User: An arginine sits midway along an exposed strand of my target, a ribbon-helix-helix domain-containing protein, with other arginines close by. How does a 93-residue minibinder meet that site?

Target: MCELYVKADPILYESRSRSLRIHGVVTTLRLENQFWDILREIAEVDGMTTNQLIAKLYEEVMDFRGEVVNFASFLRVSCTRYLAQKAGRQVPLRVVGTAV

Starting binder: GLYRQRPSRNDVLQVLFELTARALGLDSVDELDAKHDVEIDLQTVPGPNGEDDVYLVLRYEGRPTLTINITDPDNDEDTVLRYLREYLRRVAQ

Modelled complex:
């Protein structure tokens, strides 16, 4: 039953660090290899490099929220949302709602 | 080596981005980010004298990695640039 998960190549969940430049400032990210592969795929769909995509996402989060907190987690979640949408699933776009 | 010629990890990485752009014949690091998917990282491992060795780990567009010990005194900036040019000539066809 767990062949999809248990027999996955371990290299997929080994982590890799990558350094990026955002407005000339170097930042280092550490993500599992599968997420780097998904980020490259997202970037290709939008016609940009992986480094450009990540820098752009950082800037957009900063512009929208005024800060960047837990950017690695943001990138992992973004990858899962991309895959869900690619598979034809509804991806929630919920804004933090007002309590009733 | 190249690692000891700069005051910080970020300064070393800046130099490595610049050398990589030069090795590809580009005018700037911004052009590197726009045109090529290059992964650059530094890995620290224990050295033989209890001092750490620092390696450049570079990967061009999913091709096999280039690994260079940049704490090695023989691997100055000019030597690293030569290795970058040789690697990129093979993989950036």
């Amino acid at each position: 039953m767990c062949e999809l998960y248990v027999k996955a190549d371990p290299i997929l969940y080994e982590s890799r660090s990558r350094s990026l430049r955002i407005h000339g400032v170097v930042t280092t990210l550490r993500l599992e290899n599968q997420f780097w592969d998904i980020l490259r795929e997202i970037a290709e769909v939008d016609g940009m490099t992986t480094n450009q995509l990540i820098a752009k996402l950082y800037e957009e989060v900063m512009d929208f929220r005024g800060e960047v907190v837990n950017f690695a987690s943001f990138l992992r979640v973004s990858c899962t949302r991309y895959l869900a949408q690619k598979a034809g699933r509804q991806v929630p776009l919920r804004v933090v709602g007002t309590a009733v | 080596g190249l690692y000891r010629q700069r005051p910080s990890r970020n300064d070393v990485l800046q130099v490595l981005f610049e050398l990589t752009a030069r090795a590809l014949g580009l005018d700037s690091v911004d052009e590197l980010d726009a045109k090529h998917d290059v992964e650059i990282d530094l890995q620290t491992v224990p050295g033989p004298n209890g001092e750490d060795d620092v390696y450049l780990v570079l990967r061009y567009e999913g091709r096999p990695t280039l690994t260079i010990n940049i704490t090695d005194p023989d691997n100055d900036e000019d030597t690293v640039l030569r290795y970058l040019r040789e690697y990129l000539r093979r993989v950036a066809q």

Expert: Every structure and binding outcome here is computed, not measured. That arginine is the target's Arg18, flanked by Arg16 and Arg21. The binder's first strand pairs with the target backbone at Ser19, its first helix lies over the target's Ser19 and Val26, and its second helix and the following loop approach the target's Thr49, Thr50 and Asn51.

User: Each mutant changes the binder's running best, initially the starting design, and is compared with it. What do Phe17Tyr and Asp37Gln do?

Expert: They are predicted to weaken binding greatly. Phe17, in the first helix, packs against the target's Ser19 and Arg21, while Asp37, in the loop, forms a salt bridge with the target's Arg18 and a hydrogen bond with Thr50. The mutant has no reliable pose. Glutamine's lack of charge may matter, as may tyrosine's added hydroxyl.

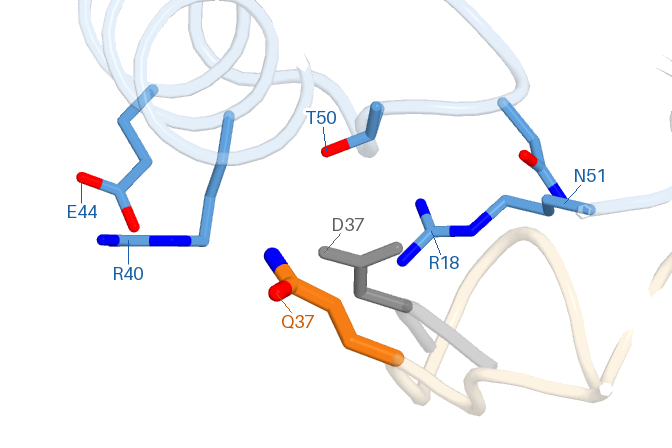
Asp37Gln near the target's Arg18, Thr50 and Asn51, with the old side chain gray, the new one orange and target residues blue. The close-ups each come from a single predicted structure, whose polar contacts are dashed; some don't hold up in repeat predictions, and the text doesn't count them.

User: What about Glu39Gln and Arg59Ala?

Expert: Predicted affinity is lower. Glu39, on the first strand, makes salt bridges with the target's Arg16 and Arg18, and Arg59, on the second, sits near the like-charged Arg16. The new pose is uncertain, but losing the acid plausibly outweighs any relief from repulsion.

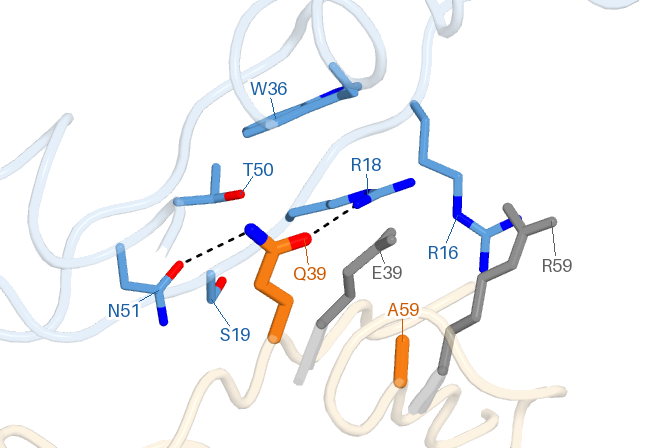
Glu39Gln and Arg59Ala with the target's Arg16 and Arg18.

User: And Asp33Glu with Asp41Asn?

Expert: This pair is predicted to weaken binding. In the second helix, the longer Glu33 trades aspartate's salt bridge with the target's Arg21 for a hydrogen bond to that residue's backbone. On the first strand, Asn41 rests against the target's Ser17 as aspartate does, but sheds a charge that may suit this basic surface.

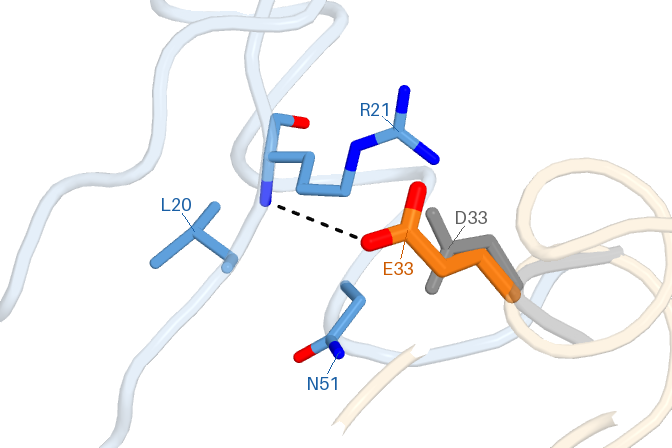
Asp33Glu beside the target's Leu20, Arg21 and Asn51.

User: How do Lys35Leu and Asp37Gly fare?

Expert: The mutant has lower predicted affinity, and no dependable pose. Lys35, in the second helix, only grazes the target's Thr49. I suspect Gly37 more, since it cannot pair with the target's Arg18 and may loosen the loop.

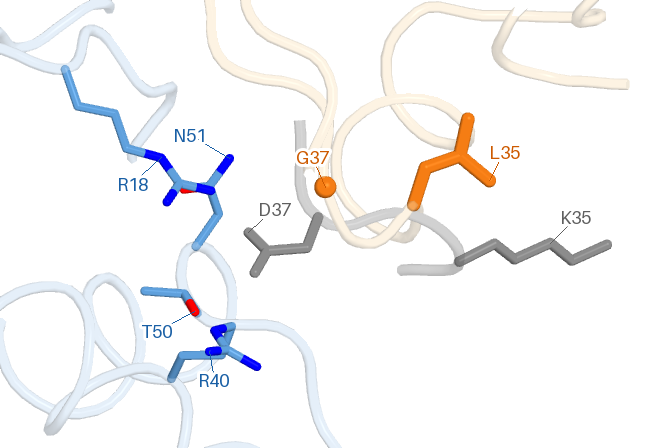
Asp37Gly and Lys35Leu near the target's Arg18, Thr50 and Asn51.

User: Suppose Asp37Ala comes with Arg59His?

Expert: Predicted affinity falls sharply, and the binder cannot be placed with confidence. Histidine should ease repulsion from the target's Arg16, but alanine offers Arg18 no charge. Removing Asp37 is the common thread with earlier losses, though it never changes alone.

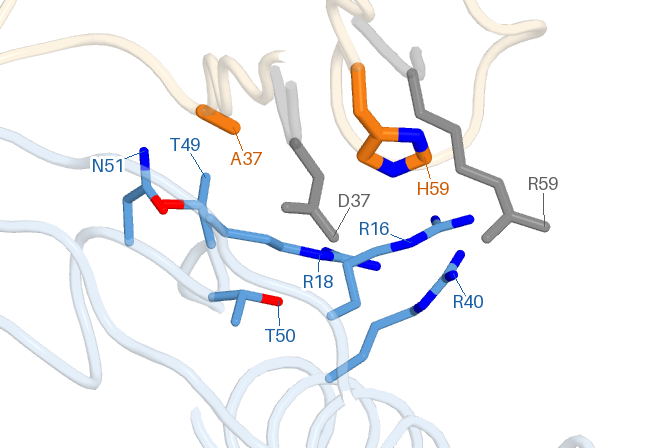
Asp37Ala and Arg59His with the target's Arg16, Arg18 and Thr50.

User: What happens with Asn10Pro and Phe17Gln?

Expert: They are expected to weaken binding severely, leaving the pose unresolved. Asn10 just brushes the target's Val26, but proline could distort the first helix. Glutamine also puts a polar group where Phe17 offers the target's Ser19 and Arg21 a nonpolar face.

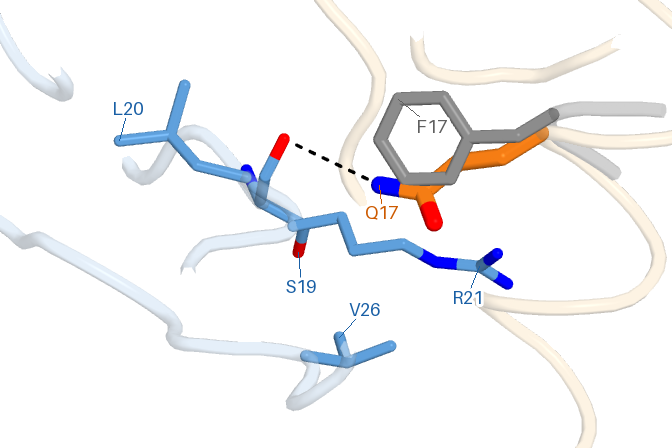
Phe17Gln by the target's Ser19, Arg21 and Val26.

User: And Phe17Met with Tyr60Phe?

Expert: These are predicted to strengthen binding, and both enter the running best. Met17 keeps the target's Ser19 and exchanges Arg21 for Leu20 and Val26, suggesting that a flexible nonpolar chain fits this patch better than a ring. The binder's Asn10 now packs against Val26, and its Asp33 gives up the Arg21 salt bridge to hydrogen bond with the target's Asn51. Position 60, on the second strand, has no lasting target contact either way, but could contribute through the fold.

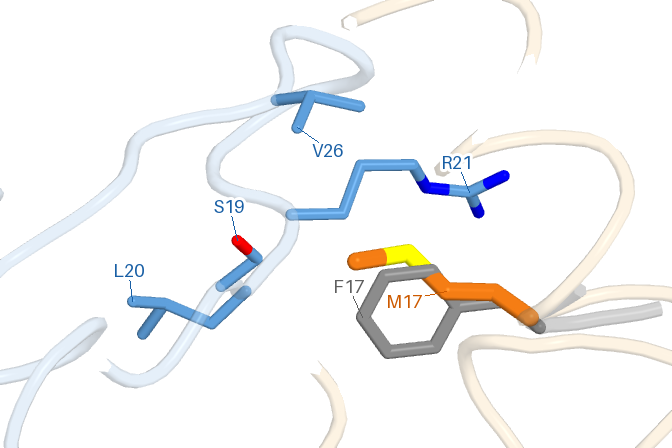
Phe17Met among the target's Ser19, Leu20, Arg21 and Val26.

User: What do Asp41Tyr and Glu61Tyr do?

Expert: Predicted affinity drops. Tyr41 still lies against the target's Ser17, and Tyr61 reaches the target's Arg40 from a loop position that previously made no regular contact. The added packing doesn't explain a loss, but removing two acids near a basic target might.

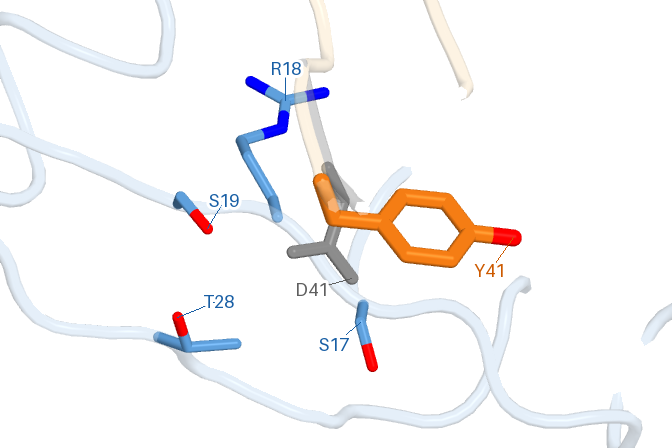
Asp41Tyr with the target's Ser17, Arg18 and Ser19.

User: How about Val29Gln and Asp41Leu?

Expert: Binding is predicted to weaken. Gln29, in the second helix, keeps valine's packing on the target's Arg21, and Leu41 stays on the target's Ser17. However, the binder's Asp30 loses its salt bridge with Arg21, and Asp37 its hydrogen bond with Thr50, so the cost may be indirect.

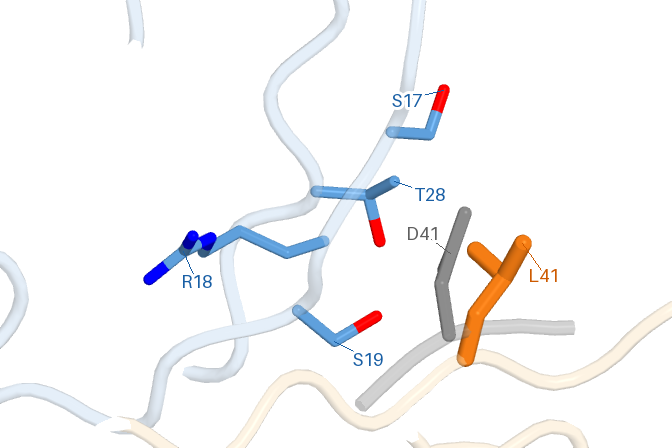
Asp41Leu near the target's Ser17, Ser19 and Thr28.

User: And Asp41Thr with Arg59Lys?

Expert: The predicted affinity is lower here too. Lys59 no longer sits by the target's Arg16, and Thr41 preserves the Ser17 contact, while the binder's Asp37 lets go of Thr50. Amide, aromatic, aliphatic and hydroxyl side chains at 41 all touch Ser17, which hints that aspartate's advantage is its charge.

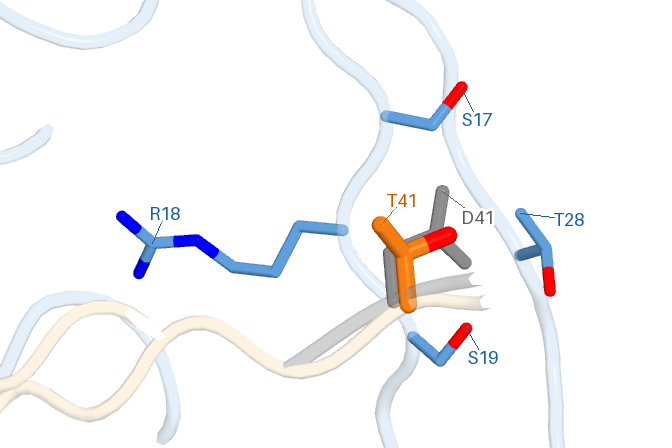
Asp41Thr alongside the target's Ser17, Arg18 and Ser19.

User: What is the effect of Leu13Phe and Glu61Lys?

Expert: Predicted affinity is far lower, with no trustworthy pose. Leu13, in the first helix, nestles against the target's Ser19 and Val26, where a rigid ring may not fit. Lys61 also brings positive charge toward an arginine-rich target.

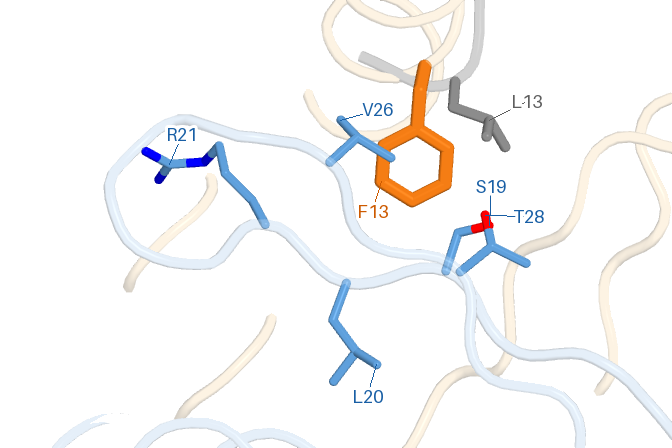
Leu13Phe at the target's Ser19 and Val26.

User: What if Leu13Thr is paired with Asp37Pro?

Expert: That is predicted to weaken binding substantially, and no clear pose emerges. Threonine is probably too short and polar to reproduce leucine's fit on the target's Ser19 and Val26. Proline removes the acid facing the target's Arg18 and constrains the loop.

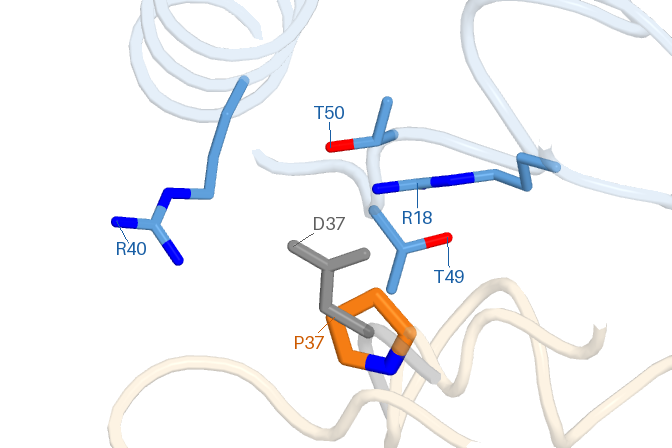
Asp37Pro, laid onto the earlier design's pose, near the target's Arg18 and Thr50.

User: How do Met17Leu and Glu39Asp compare?

Expert: They lower predicted affinity. Branched Leu17 only skims the target's Val26, losing methionine's packing on Ser19 and Leu20. The shorter Asp39 keeps the salt bridge to the target's Arg16 but merely packs against Arg18. The binder's Asp30 and Asp37 also lose their links to Arg21 and Thr50, respectively, so the blame is hard to divide.

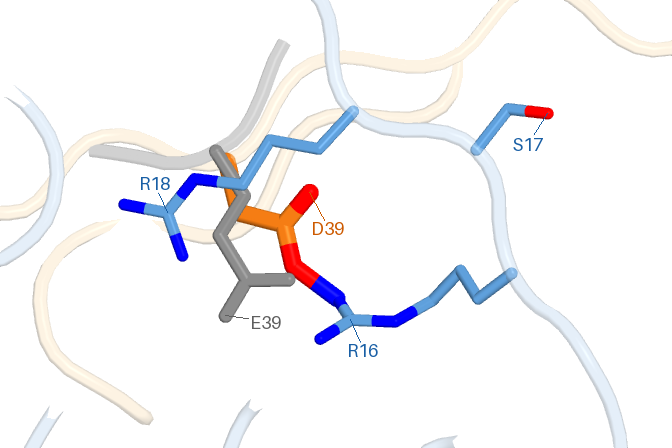
Glu39Asp facing the target's Arg16, Ser17 and Arg18.

User: What about Gln14Glu and Ile40Met?

Expert: Predicted affinity is higher, making this the running best. In the first helix, Gln14 has only glancing contacts, whereas Glu14 forms a salt bridge with the target's Arg21 and packs against Val26. Met40 retains isoleucine's backbone pairing with the target's Ser19. The new charge pair is the likelier benefit, and it comes despite the binder's Glu39 losing its bridge to Arg18.

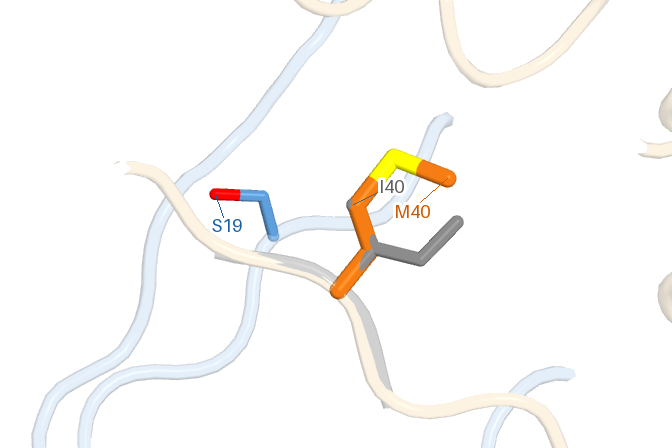
Ile40Met next to the target's Ser19.

User: And Met17Val with Glu18Met?

Expert: A large drop in affinity is predicted. Val17, probably too short, loses the packing on the target's Ser19, Leu20 and Val26. Its helix neighbor Glu18 has a salt bridge to the target's Arg21, which methionine cannot make. Neither new residue holds contact with the target, and the binder's Asp33 loses its hydrogen bond to Asn51.

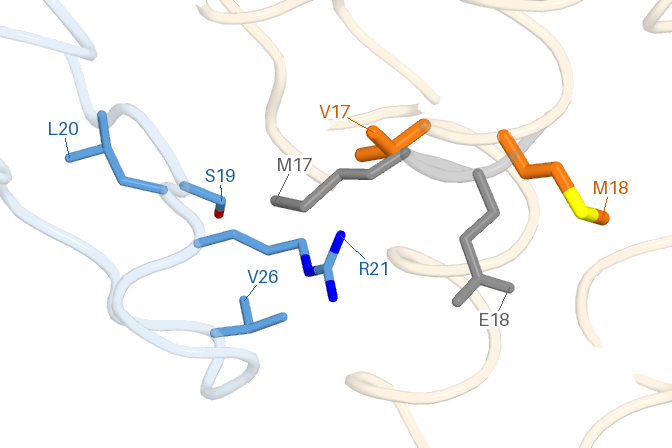
Met17Val and Glu18Met with the target's Ser19, Leu20, Arg21 and Val26.

User: What comes of Glu14Ile and Asp33Ala?

Expert: Together they are predicted to weaken binding markedly, and the pose becomes uncertain. Isoleucine cannot replace Glu14's salt bridge with the target's Arg21, nor alanine Asp33's hydrogen bond with the target's Asn51. Either loss could be responsible.

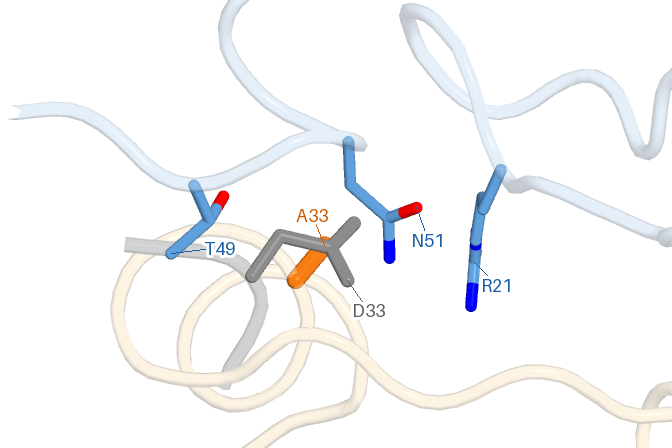
Asp33Ala near the target's Arg21, Thr49 and Asn51.

User: How does Lys35Arg with Glu39Asp fare?

Expert: It is predicted to strengthen binding, so both mutations join the running best. Asp39 bridges the target's Arg16 and Arg18, where Glu39 had come to bridge only Arg16. Arg35, like lysine, just grazes the target's Thr49, and the binder's Asp37 loses its Thr50 hydrogen bond, evidently a tolerable loss. Glu39Asp also appears in the unfavorable mutant with Leu17, so its value may depend on the surrounding residues.

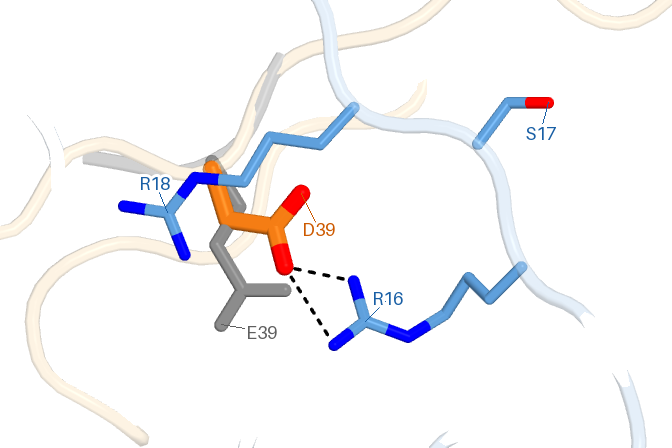
Glu39Asp with the target's Arg16 and Arg18.

User: What do Arg9Ala and Glu14Phe do?

Expert: Predicted affinity goes down. Phe14 packs against the target's Arg21 and Val26 but forfeits the salt bridge, and although the binder's Glu18 picks one up with Arg21, that apparently doesn't compensate. Ala9 gives up arginine's faint contact with the target's Ser19 and Thr28, and the binder's Asn10 loses a hydrogen bond it has acquired to Val26's backbone.

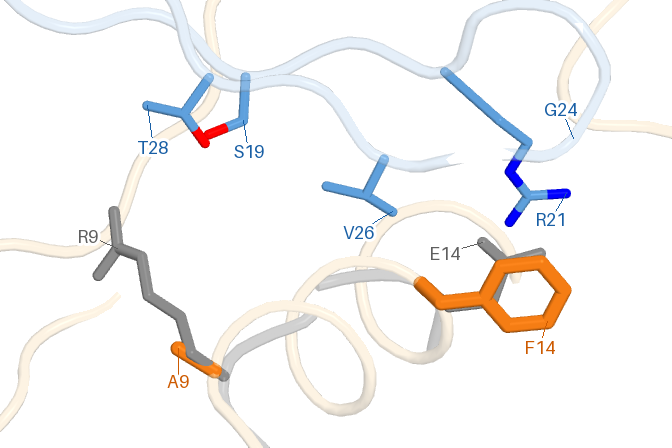
Glu14Phe and Arg9Ala by the target's Ser19, Arg21, Val26 and Thr28.

User: And Asn10Asp with Leu13Arg?

Expert: These are predicted to weaken binding considerably, with no credible pose. Aspartate lacks the amide donor that Asn10 can offer the target's Val26 backbone. Arginine puts a long, charged chain where Leu13 fits against the target's Ser19 and Val26.

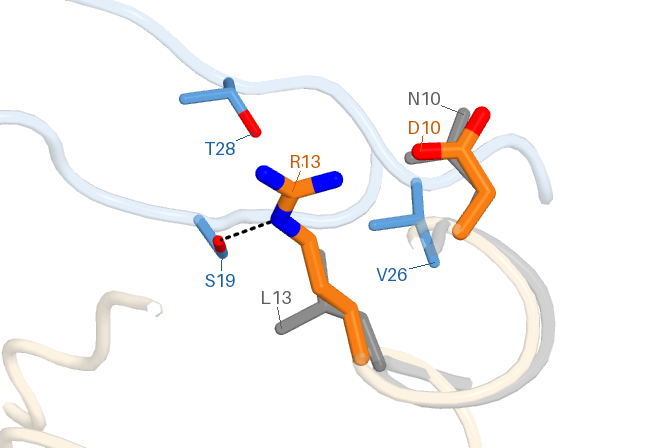
Leu13Arg and Asn10Asp at the target's Ser19, Val26 and Thr28.

User: Which design is best overall?

Expert: The one carrying Gln14Glu, Phe17Met, Lys35Arg, Glu39Asp, Ile40Met and Tyr60Phe. Its predicted affinity is far higher than the starting design's, and its interface is modelled with confidence.

Final binder: GLYRQRPSRNDVLEVLMELTARALGLDSVDELDARHDVDMDLQTVPGPNGEDDVYLVLRFEGRPTLTINITDPDNDEDTVLRYLREYLRRVAQ

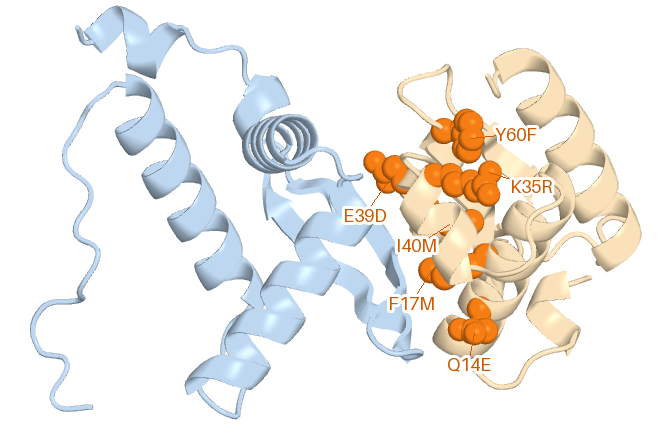
The whole final complex, with the target pale blue, the binder pale orange and side chains that differ from the start as orange spheres.

User: So what does this target want from a binder?

Expert: The predictions favor acids facing the target's arginines: binder Glu14 at Arg21, Asp37 at Arg18, and Asp39 between Arg16 and Arg18. They also favor Asp33 against the target's Asn51 and Asp41 by its Ser17 and Ser19, with binder position 40 pairing backbone to backbone with Ser19.

On the first helix, they favor fitted nonpolar side chains, Leu13 and Met17, over the target's Ser19 and Val26, with Asn10 hydrogen bonding to Val26's backbone.

Since the mutations come in pairs, individual preferences remain inferences. Still, the predictions argue against neutralizing those acids, putting proline in the first helix, using aromatic, small polar or charged residues at 13, or trading Met17 for a branched or polar side chain.